An arginine on a target helix sat at the centre of this site, with a tyrosine and a histidine beside it and more basic residues nearby. The target was a ferric uptake regulator family protein from Streptomyces, possibly just one domain of it, and the binder was a helical minibinder of 94 residues.

Target sequence: MITPPRWGCAEWRRENLLAAISEQGGEWTVGRVKQIYRRWLRRHIYRHTIRLDLARLHRDGHLDRHGDGTPRRFYTLRQEGATS

Starting binder: MSEELRREIVEFFESAYNEFMSLASQPMSRERANALEDLIDEIHSVLLQIFEEYSRTEDEDDRRFLRYYYRQFDELEAYEDRLITRFEEEEEDD

Modelled complex:
Amino acid sequence: MITPPRWGCAEWRRENLLAAISEQGGEWTVGRVKQIYRRWLRRHIYRHTIRLDLARLHRDGHLDRHGDGTPRRFYTLRQEGATS
Amino acid sequence: MSEELRREIVEFFESAYNEFMSLASQPMSRERANALEDLIDEIHSVLLQIFEEYSRTEDEDDRRFLRYYYRQFDELEAYEDRLITRFEEEEEDD
């Protein structure tokens, strides 16, 4: 069980999210992340927080973003060597 | 897409938008933030169902009709982001 200080830090939250995305693969929507965060954190997590976490992982080069212009926005794990 | 389905979509979004703006006009509280979040999730879920049925349509009238509501949702989501950000900042300042 992850300790509260560890889950209270946005860096640790994003690290665990990235690990889950890397392990499970597939398409990651806000809804999918909300389900896993609710299990891990045992509290209500707003869409805003999830969107910022995914955006940060994308900005840092870990994820590719898809579905702009549609309601089905999702991220996938960026494959090694896709970015400089 | 049938004319009846178009009417149902229009009516759903009119009702949802009015409810959102009603909630958004209330004083900030955790209950209000949770209600806004639940409403946004509901609207998103409806849009996802519609998108899954019509994402590959070649009917330009359908694509234009739906694109309008996809954009309306994006704007509503952005507005909710600003409300939630302000709410969370106030809780951090306690």
């Amino acid at each position: 069980m992850i300790t509260p200080p560890r889950w209270g830090c946005a860096e640790w939250r994003r690290e665990n999210l990235l690990a889950a995305i890397s392990e499970q693969g597939g398409e990651w929507t806000v809804g999918r992340v909300k389900q896993i965060y609710r299990r891990w954190l045992r509290r209500h997590i707003y869409r805003h927080t999830i969107r910022l976490d995914l955006a940060r992982l994308h900005r840092d080069g870990h994820l590719d973003r898809h579905g702009d212009g549609t309601p089905r926005r999702f991220y996938t794990l960026r494959q090694e060597g896709a970015t400089s | 897409m049938s004319e009846e389905l178009r009417r149902e979509i229009v009516e759903f979004f009119e009702s949802a938008y009015n409810e959102f703006m009603s909630l958004a006009s209330q004083p900030m509280s955790r209950e209000r933030a949770n209600a806004l979040e639940d409403l946004i999730d509901e609207i998103h879920s409806v849009l996802l169902q519609i998108f899954e049925e019509y994402s590959r349509t070649e009917d330009e009238d359908d694509r234009r009709f739906l694109r309008y509501y996809y954009r309306q949702f994006d704007e509503l989501e952005a507005y909710e982001d600003r409300l939630i950000t302000r709410f969370e900042e106030e809780e951090e300042d306690d």

All structures and outcomes here were computed rather than measured, so real binding may differ.

At the start, binder helix 2 ran from target Tyr46 past that arginine, Arg47, to the target loop around Pro71. Binder helix 3 faced target His48, Arg51 and Arg73. Each round was built on, and compared with, the working design, meaning the best one up to that point.

Round 1 made T85A in helix 3, where the binder's threonine had hydrogen-bonded to target His48. The variant was predicted to bind more tightly than the starting binder and became the working design. Ala85 rested against the same histidine, which suggested that a small nonpolar contact could serve here without the hydrogen bond.

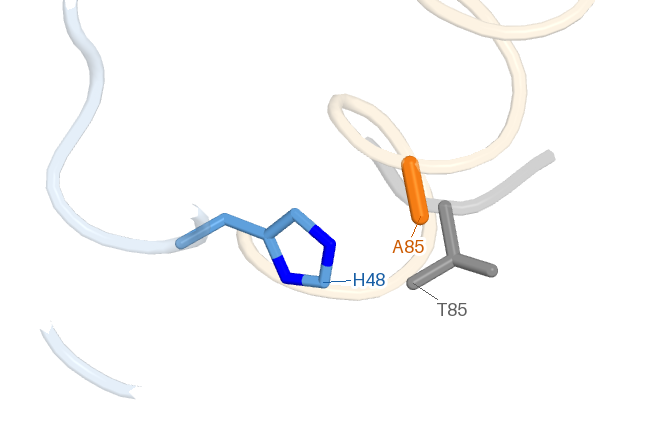
T85A beside target His48, with the old side chain in gray, the new one in orange and the target in blue. These views use one predicted model apiece and draw its polar contacts as dashes; the text follows the consensus of the predictions, so the two can differ.

Round 2 paired F51H/F73L. Binder Phe51, in helix 2, had lain against target Thr70, Pro71 and Arg72, while binder Phe73, in helix 3, only grazed target Arg47. Binding was expected to decrease, and the pair was dropped. His51 no longer reached target Arg72, Leu73 made no lasting contact, and binder His44 lost its hydrogen bond to target Arg47. A smaller, more polar ring may have covered the loop less well, though neither substitution was tested alone.

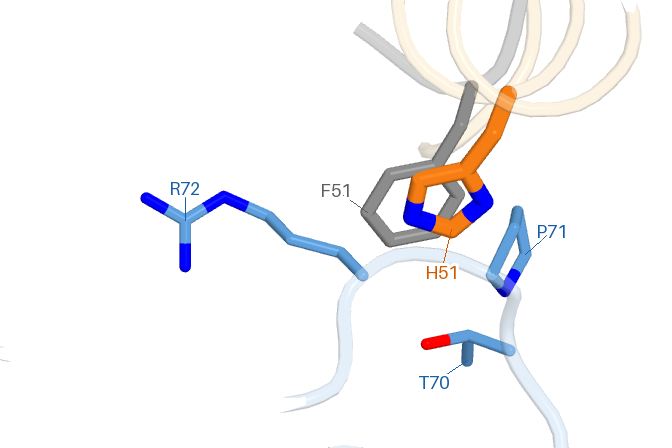
F51H with target Thr70, Pro71 and Arg72.

Round 3 introduced I9T in helix 1, at a binder position with no stable contact to the target. Predicted affinity worsened, so Ile9 stayed. The threonine made no such contact either, and the interface offered no explanation. One possibility was that a polar residue with poor helix propensity unsettled the binder's own fold.

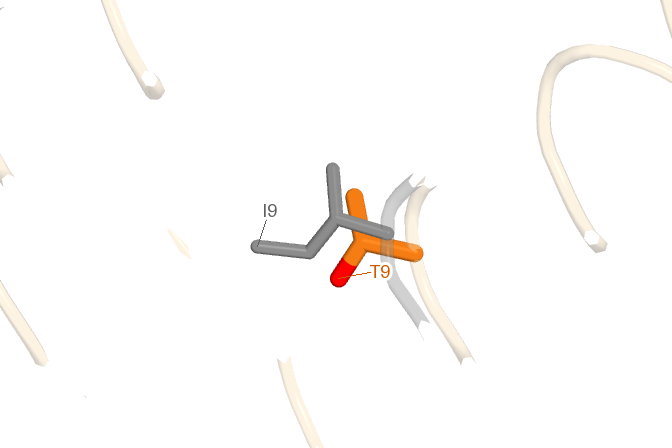
I9T, with no target residue near enough to be drawn.

Round 4 tried D93L at the end of binder helix 3, where the aspartate had not engaged the target. Following this substitution, the binder was modelled to bind about as strongly as before, and it was not kept. Leu93 also stayed off the interface, which probably explained why losing the charge mattered little.

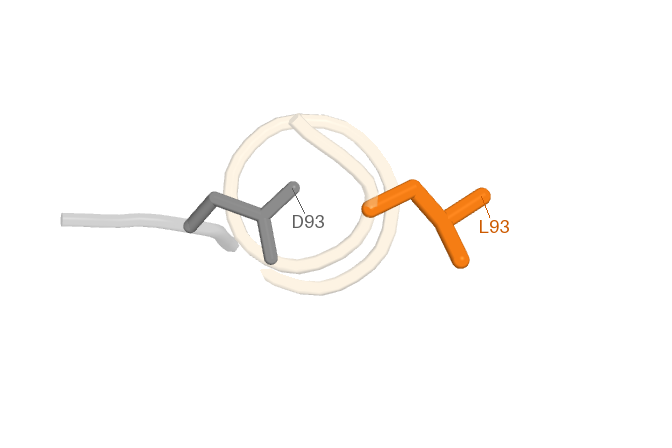
D93L, with the old binder laid onto the new pose and no target residue close enough to draw.

Round 5 combined F51V/E77Q. Binder Phe51 had covered the target's Pro71 loop, and binder Glu77, in helix 3, had formed salt bridges with target Arg47 and Arg51. The working design was predicted to remain the better binder by far. The variant could not be placed reliably on the target, so its contacts were unknown. Shrinking the ring, neutralising the acid or both could have been responsible.

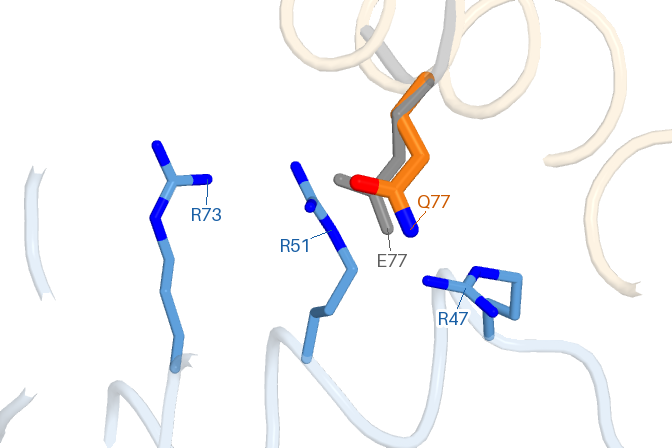
E77Q laid onto the earlier design's pose, with target Arg47, Arg51 and Arg73.

Round 6 made D74N in helix 3, where the binder's aspartate had a salt bridge with target Arg73. Binding was expected to be weaker than the working design's, and Asp74 was retained. Asn74 still hydrogen-bonded to the arginine. Binder Tyr70 gained contacts with target Gly69 and Thr70, while binder Phe51 lost touch with target Arg72. A neutral amide was apparently a poor replacement for a full charge here.

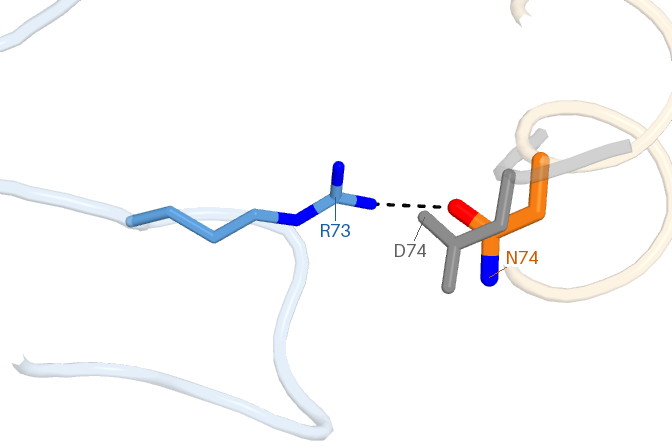
D74N with target Arg73.

Round 7 tested E77R, replacing the binder glutamate that paired with target Arg47 and Arg51. The variant was predicted to bind far less tightly and was discarded. No dependable binding arrangement emerged. An arginine facing other arginines would likely be repelled, and the loss of this acid may also have contributed in round 5.

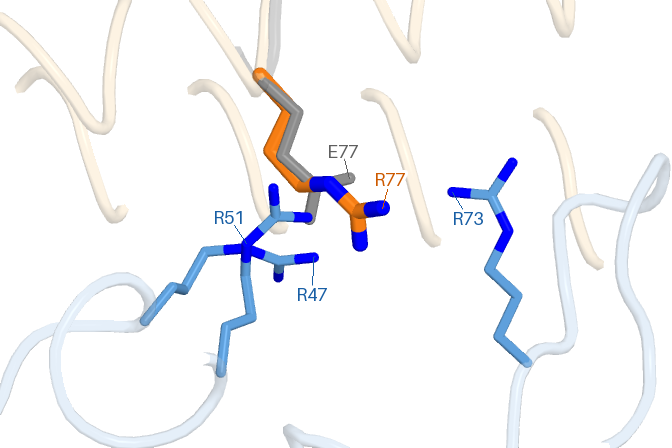
E77R laid onto the earlier design's pose, with target Arg47, Arg51 and Arg73.

Round 8 made E37D in helix 2. Binder Glu37 had formed a salt bridge with target Lys34, leaned on target Tyr46 and Arg47, and hydrogen-bonded to the Arg47 backbone. Binding was expected to increase, and E37D joined T85A in the working design. Asp37 kept those interactions and added packing and a hydrogen bond with target His44. Binder Asn34 now met that histidine too, and binder Asp41 settled against target Arg47. The shorter acid seemed to let the helix fit more closely while keeping its charge.

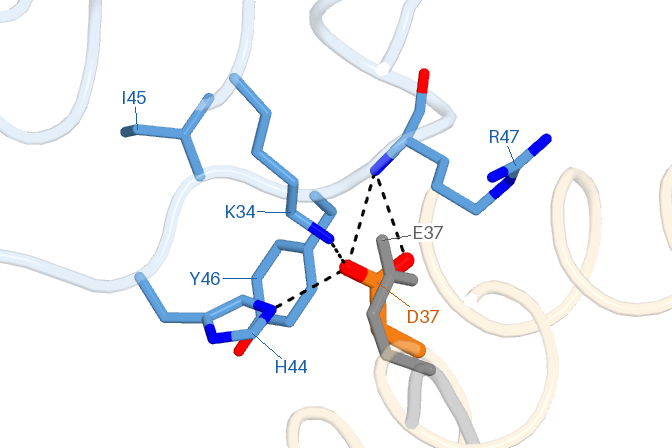
E37D with target Lys34, His44, Ile45, Tyr46 and Arg47.

Round 9 brought I40D/Y70M. Binder Ile40, in helix 2, had pressed against target Arg47, and binder Tyr70, in helix 3, against target Pro71. Computed affinity worsened, and neither substitution was kept. Asp40 still touched Arg47 and formed salt bridges with it and target Arg51, but Met70 left the interface and binder His44 lost its hydrogen bond to Arg47. The new salt bridges may not have repaid the cost of burying a charge, or the missing aromatic contact may have outweighed them.

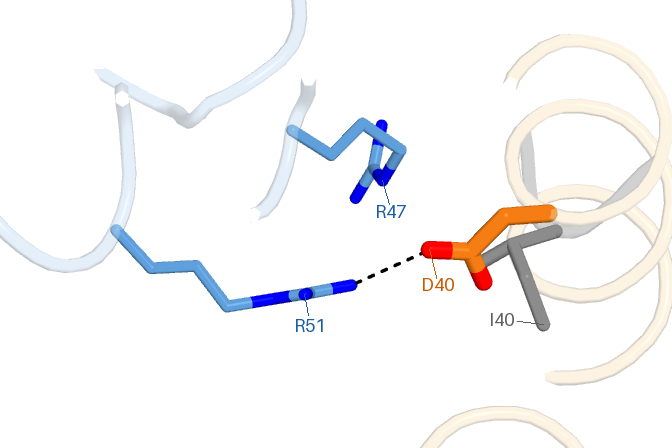
I40D with target Arg47 and Arg51.

Round 10 tried D38H in helix 2, where the binder's aspartate had only brushed target Arg38 and His44. Afterwards the binder was predicted to bind about as strongly as before, so Asp38 stayed. The new histidine just skimmed target His44, consistent with a rim position that contributed little.

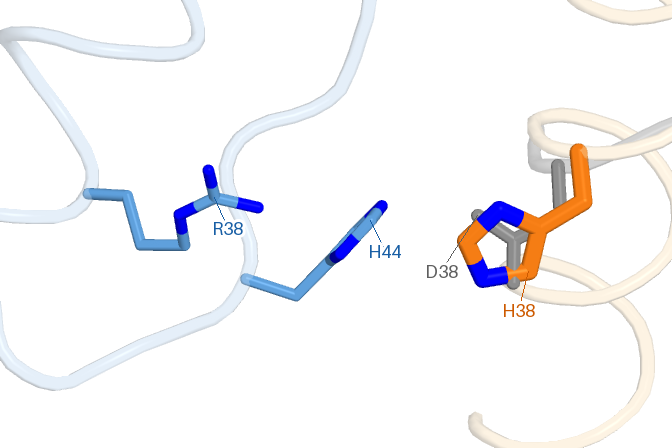
D38H with target Arg38 and His44.

Round 11 made D37R, at the binder aspartate that engaged target Lys34, His44, Tyr46 and Arg47. The working design was computed to be much the better binder and stood unchanged. The variant's placement was too uncertain to assign contacts. A long, positive side chain probably fitted this close spot badly and repelled target Lys34.

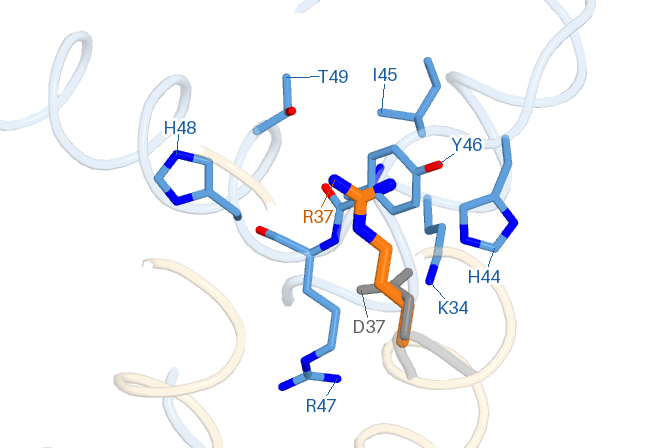
D37R laid onto the earlier design's pose, with target Lys34 and His44 through Thr49.

Round 12 tested L48I in helix 2, where the binder's leucine had sat against target Pro71 and Arg72. Binding was expected to be on par with the working design's, and Leu48 remained. Ile48 kept only the Arg72 contact, while binder Glu52 gained a salt bridge to that arginine. The loss and the gain may have roughly cancelled.

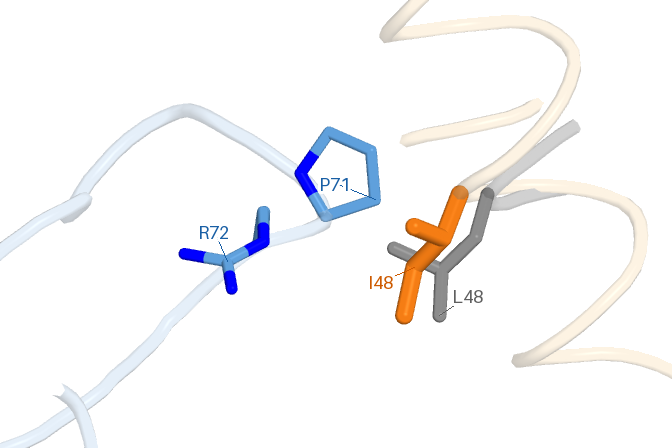
L48I with target Pro71 and Arg72.

Round 13 combined E52R/E88L. Binder Glu52, in helix 2, had no persistent target contact, and binder Glu88, in helix 3, had hydrogen-bonded to target Thr49. The variant was predicted to bind more tightly, and both substitutions entered the working design. Arg52 stayed off the interface, whereas Leu88 packed against target Tyr46, as binder Asn34 and Phe87 now did too. Fuller burial of the tyrosine was a plausible reason, but the two substitutions were never separated.

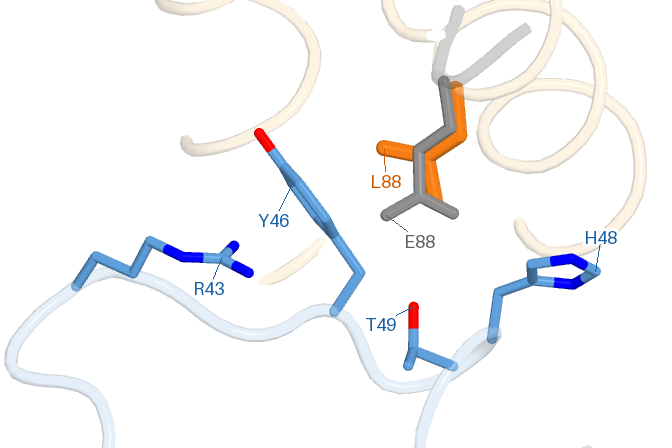
E88L with target Arg43, Tyr46, His48 and Thr49.

Round 14 introduced S15N in binder helix 1, where the serine had no regular partner on the target. With this substitution, the binder was modelled to bind about as strongly as before, and Ser15 stayed. Asn15 found no partner either, so a polar exchange here appeared to matter little.

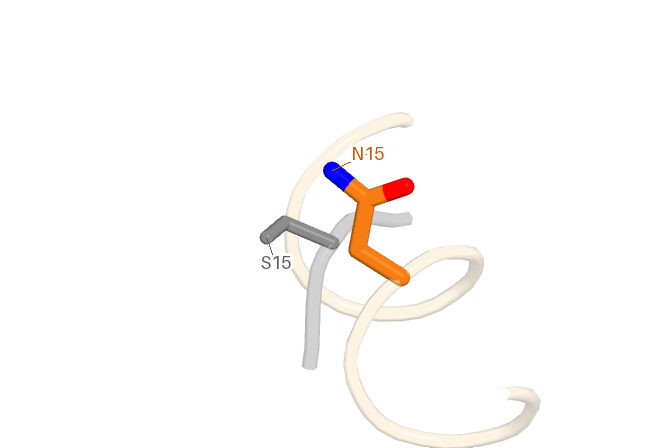
S15N, with no target residue near enough to be drawn.

Round 15 paired E80Y/A85Q in helix 3. Binder Glu80 had scarcely reached target Arg47, and binder Ala85 had rested on target His48. The variant was predicted to roughly match the working design and was not adopted. Tyr80 lay against both target residues and hydrogen-bonded to their backbone, and Gln85 hydrogen-bonded to His48. Those gains may have been offset, since packing was lost between binder Asn34 and target Tyr46 and between binder Asp37 and target Arg47.

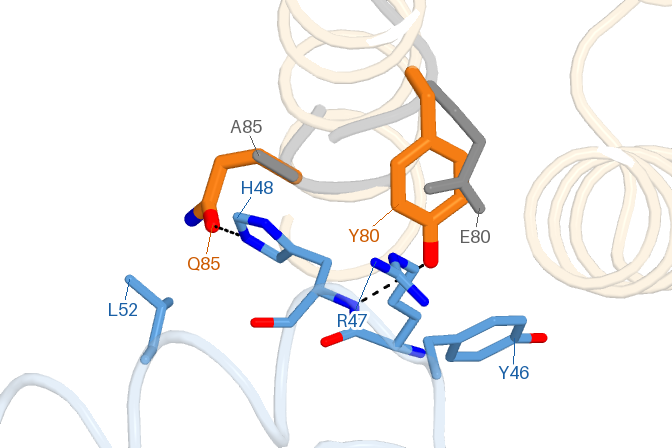
E80Y/A85Q with target Tyr46, Arg47, His48 and Leu52.

Round 16 made A33L/F51L in helix 2. Binder Ala33 had touched target Tyr46, and binder Phe51 had spanned target Thr70, Pro71 and Arg72. Binding was expected to be far weaker than the working design's, and the pair was set aside. Leu33 still met Tyr46, but Leu51 reached only Pro71. Binder Ala85 lost target His48, and binder Phe87 and Leu88 lost target Tyr46. Extra bulk at position 33 may have pushed helix 3 away, and poorer loop coverage could also have contributed.

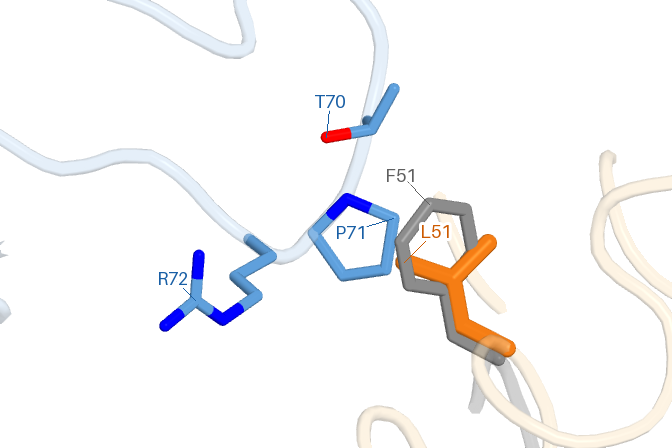
F51L with target Thr70, Pro71 and Arg72.

Round 17 tried D37Y/D81N. Binder Asp37 had held target Lys34, His44, Tyr46 and Arg47. Binder Asp81, in helix 3, had a salt bridge to target Arg51, plus packing and a hydrogen bond with target His48. Predicted affinity worsened sharply, and both aspartates stayed. No trustworthy model of the complex resulted. Removing acids from opposite a basic surface was the likely cause, perhaps with crowding by the tyrosine, though each substitution's share was unknown.

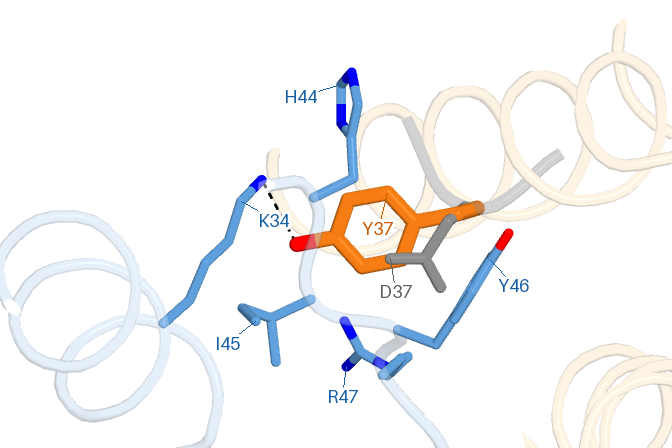
D37Y with target Lys34, His44, Ile45, Tyr46 and Arg47.

Round 18 made D37G, at the binder aspartate that bridged to target Lys34 and contacted target His44, Tyr46 and Arg47. Following this substitution, the binder was predicted to bind more weakly, and Asp37 was kept. Gly37 held no lasting contact, and binder Asn34 and Phe87 let go of target Tyr46. The milder penalty than with D37R suggested that losing the acid was costly, and that adding bulk and opposite charge cost more.

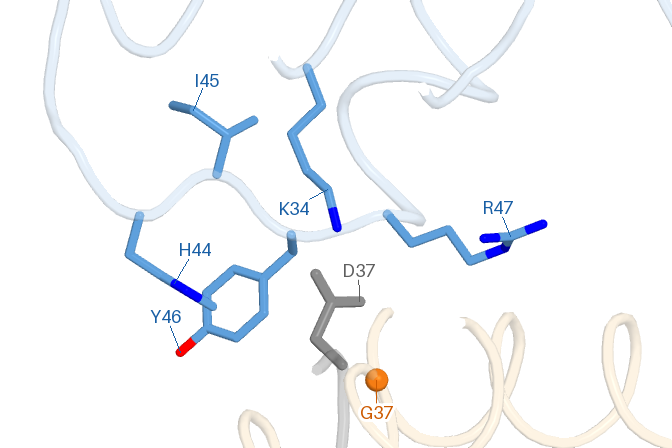
D37G with target Lys34, His44, Ile45, Tyr46 and Arg47.

The best design overall came from round 13 and carried E37D/E52R/T85A/E88L. It was predicted to bind far better than the starting binder, with a confidently modelled interface.

Final binder: MSEELRREIVEFFESAYNEFMSLASQPMSRERANALDDLIDEIHSVLLQIFREYSRTEDEDDRRFLRYYYRQFDELEAYEDRLIARFLEEEEDD

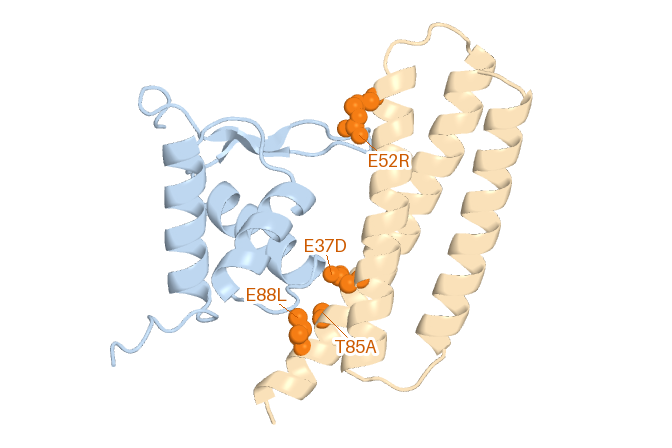
The whole final complex, with the target in pale blue, the binder in pale orange and the side chains that differ from the start as orange spheres.

Against this target, the predictions favored acids facing the basic centre of the site, with nonpolar packing at either end. Binder Asp37 and Asp41 served target Lys34 and Arg47, while binder Asp74, Glu77 and Asp81 between them met target Arg47, Arg51 and Arg73. Single substitutions supported a negative charge at binder positions 37, 74 and 77, with the short aspartate preferred at 37. Binder Ile40 and His44 completed the surroundings of target Arg47.

At one end, the favored binder enclosed target Tyr46 and His48 with small Ala33 and Ala85, hydrogen-bonding Asn34, and hydrophobic Ile84, Phe87 and Leu88. At the other, binder Leu47, Leu48, Phe51 and Tyr70 covered the target's Pro71 loop. Isoleucine was tolerated at binder position 48, whereas every variant that replaced Phe51 fared worse, although each carried a second substitution.

The predictions went against neutralising or reversing the central acids, against threonine at binder position 9, and against the paired changes that put an acid at position 40 or more bulk at 33. The substitutions at binder positions 15, 38 and 93 made little difference. Extra hydrogen bonds or salt bridges brought no predicted gain where existing packing was lost alongside them.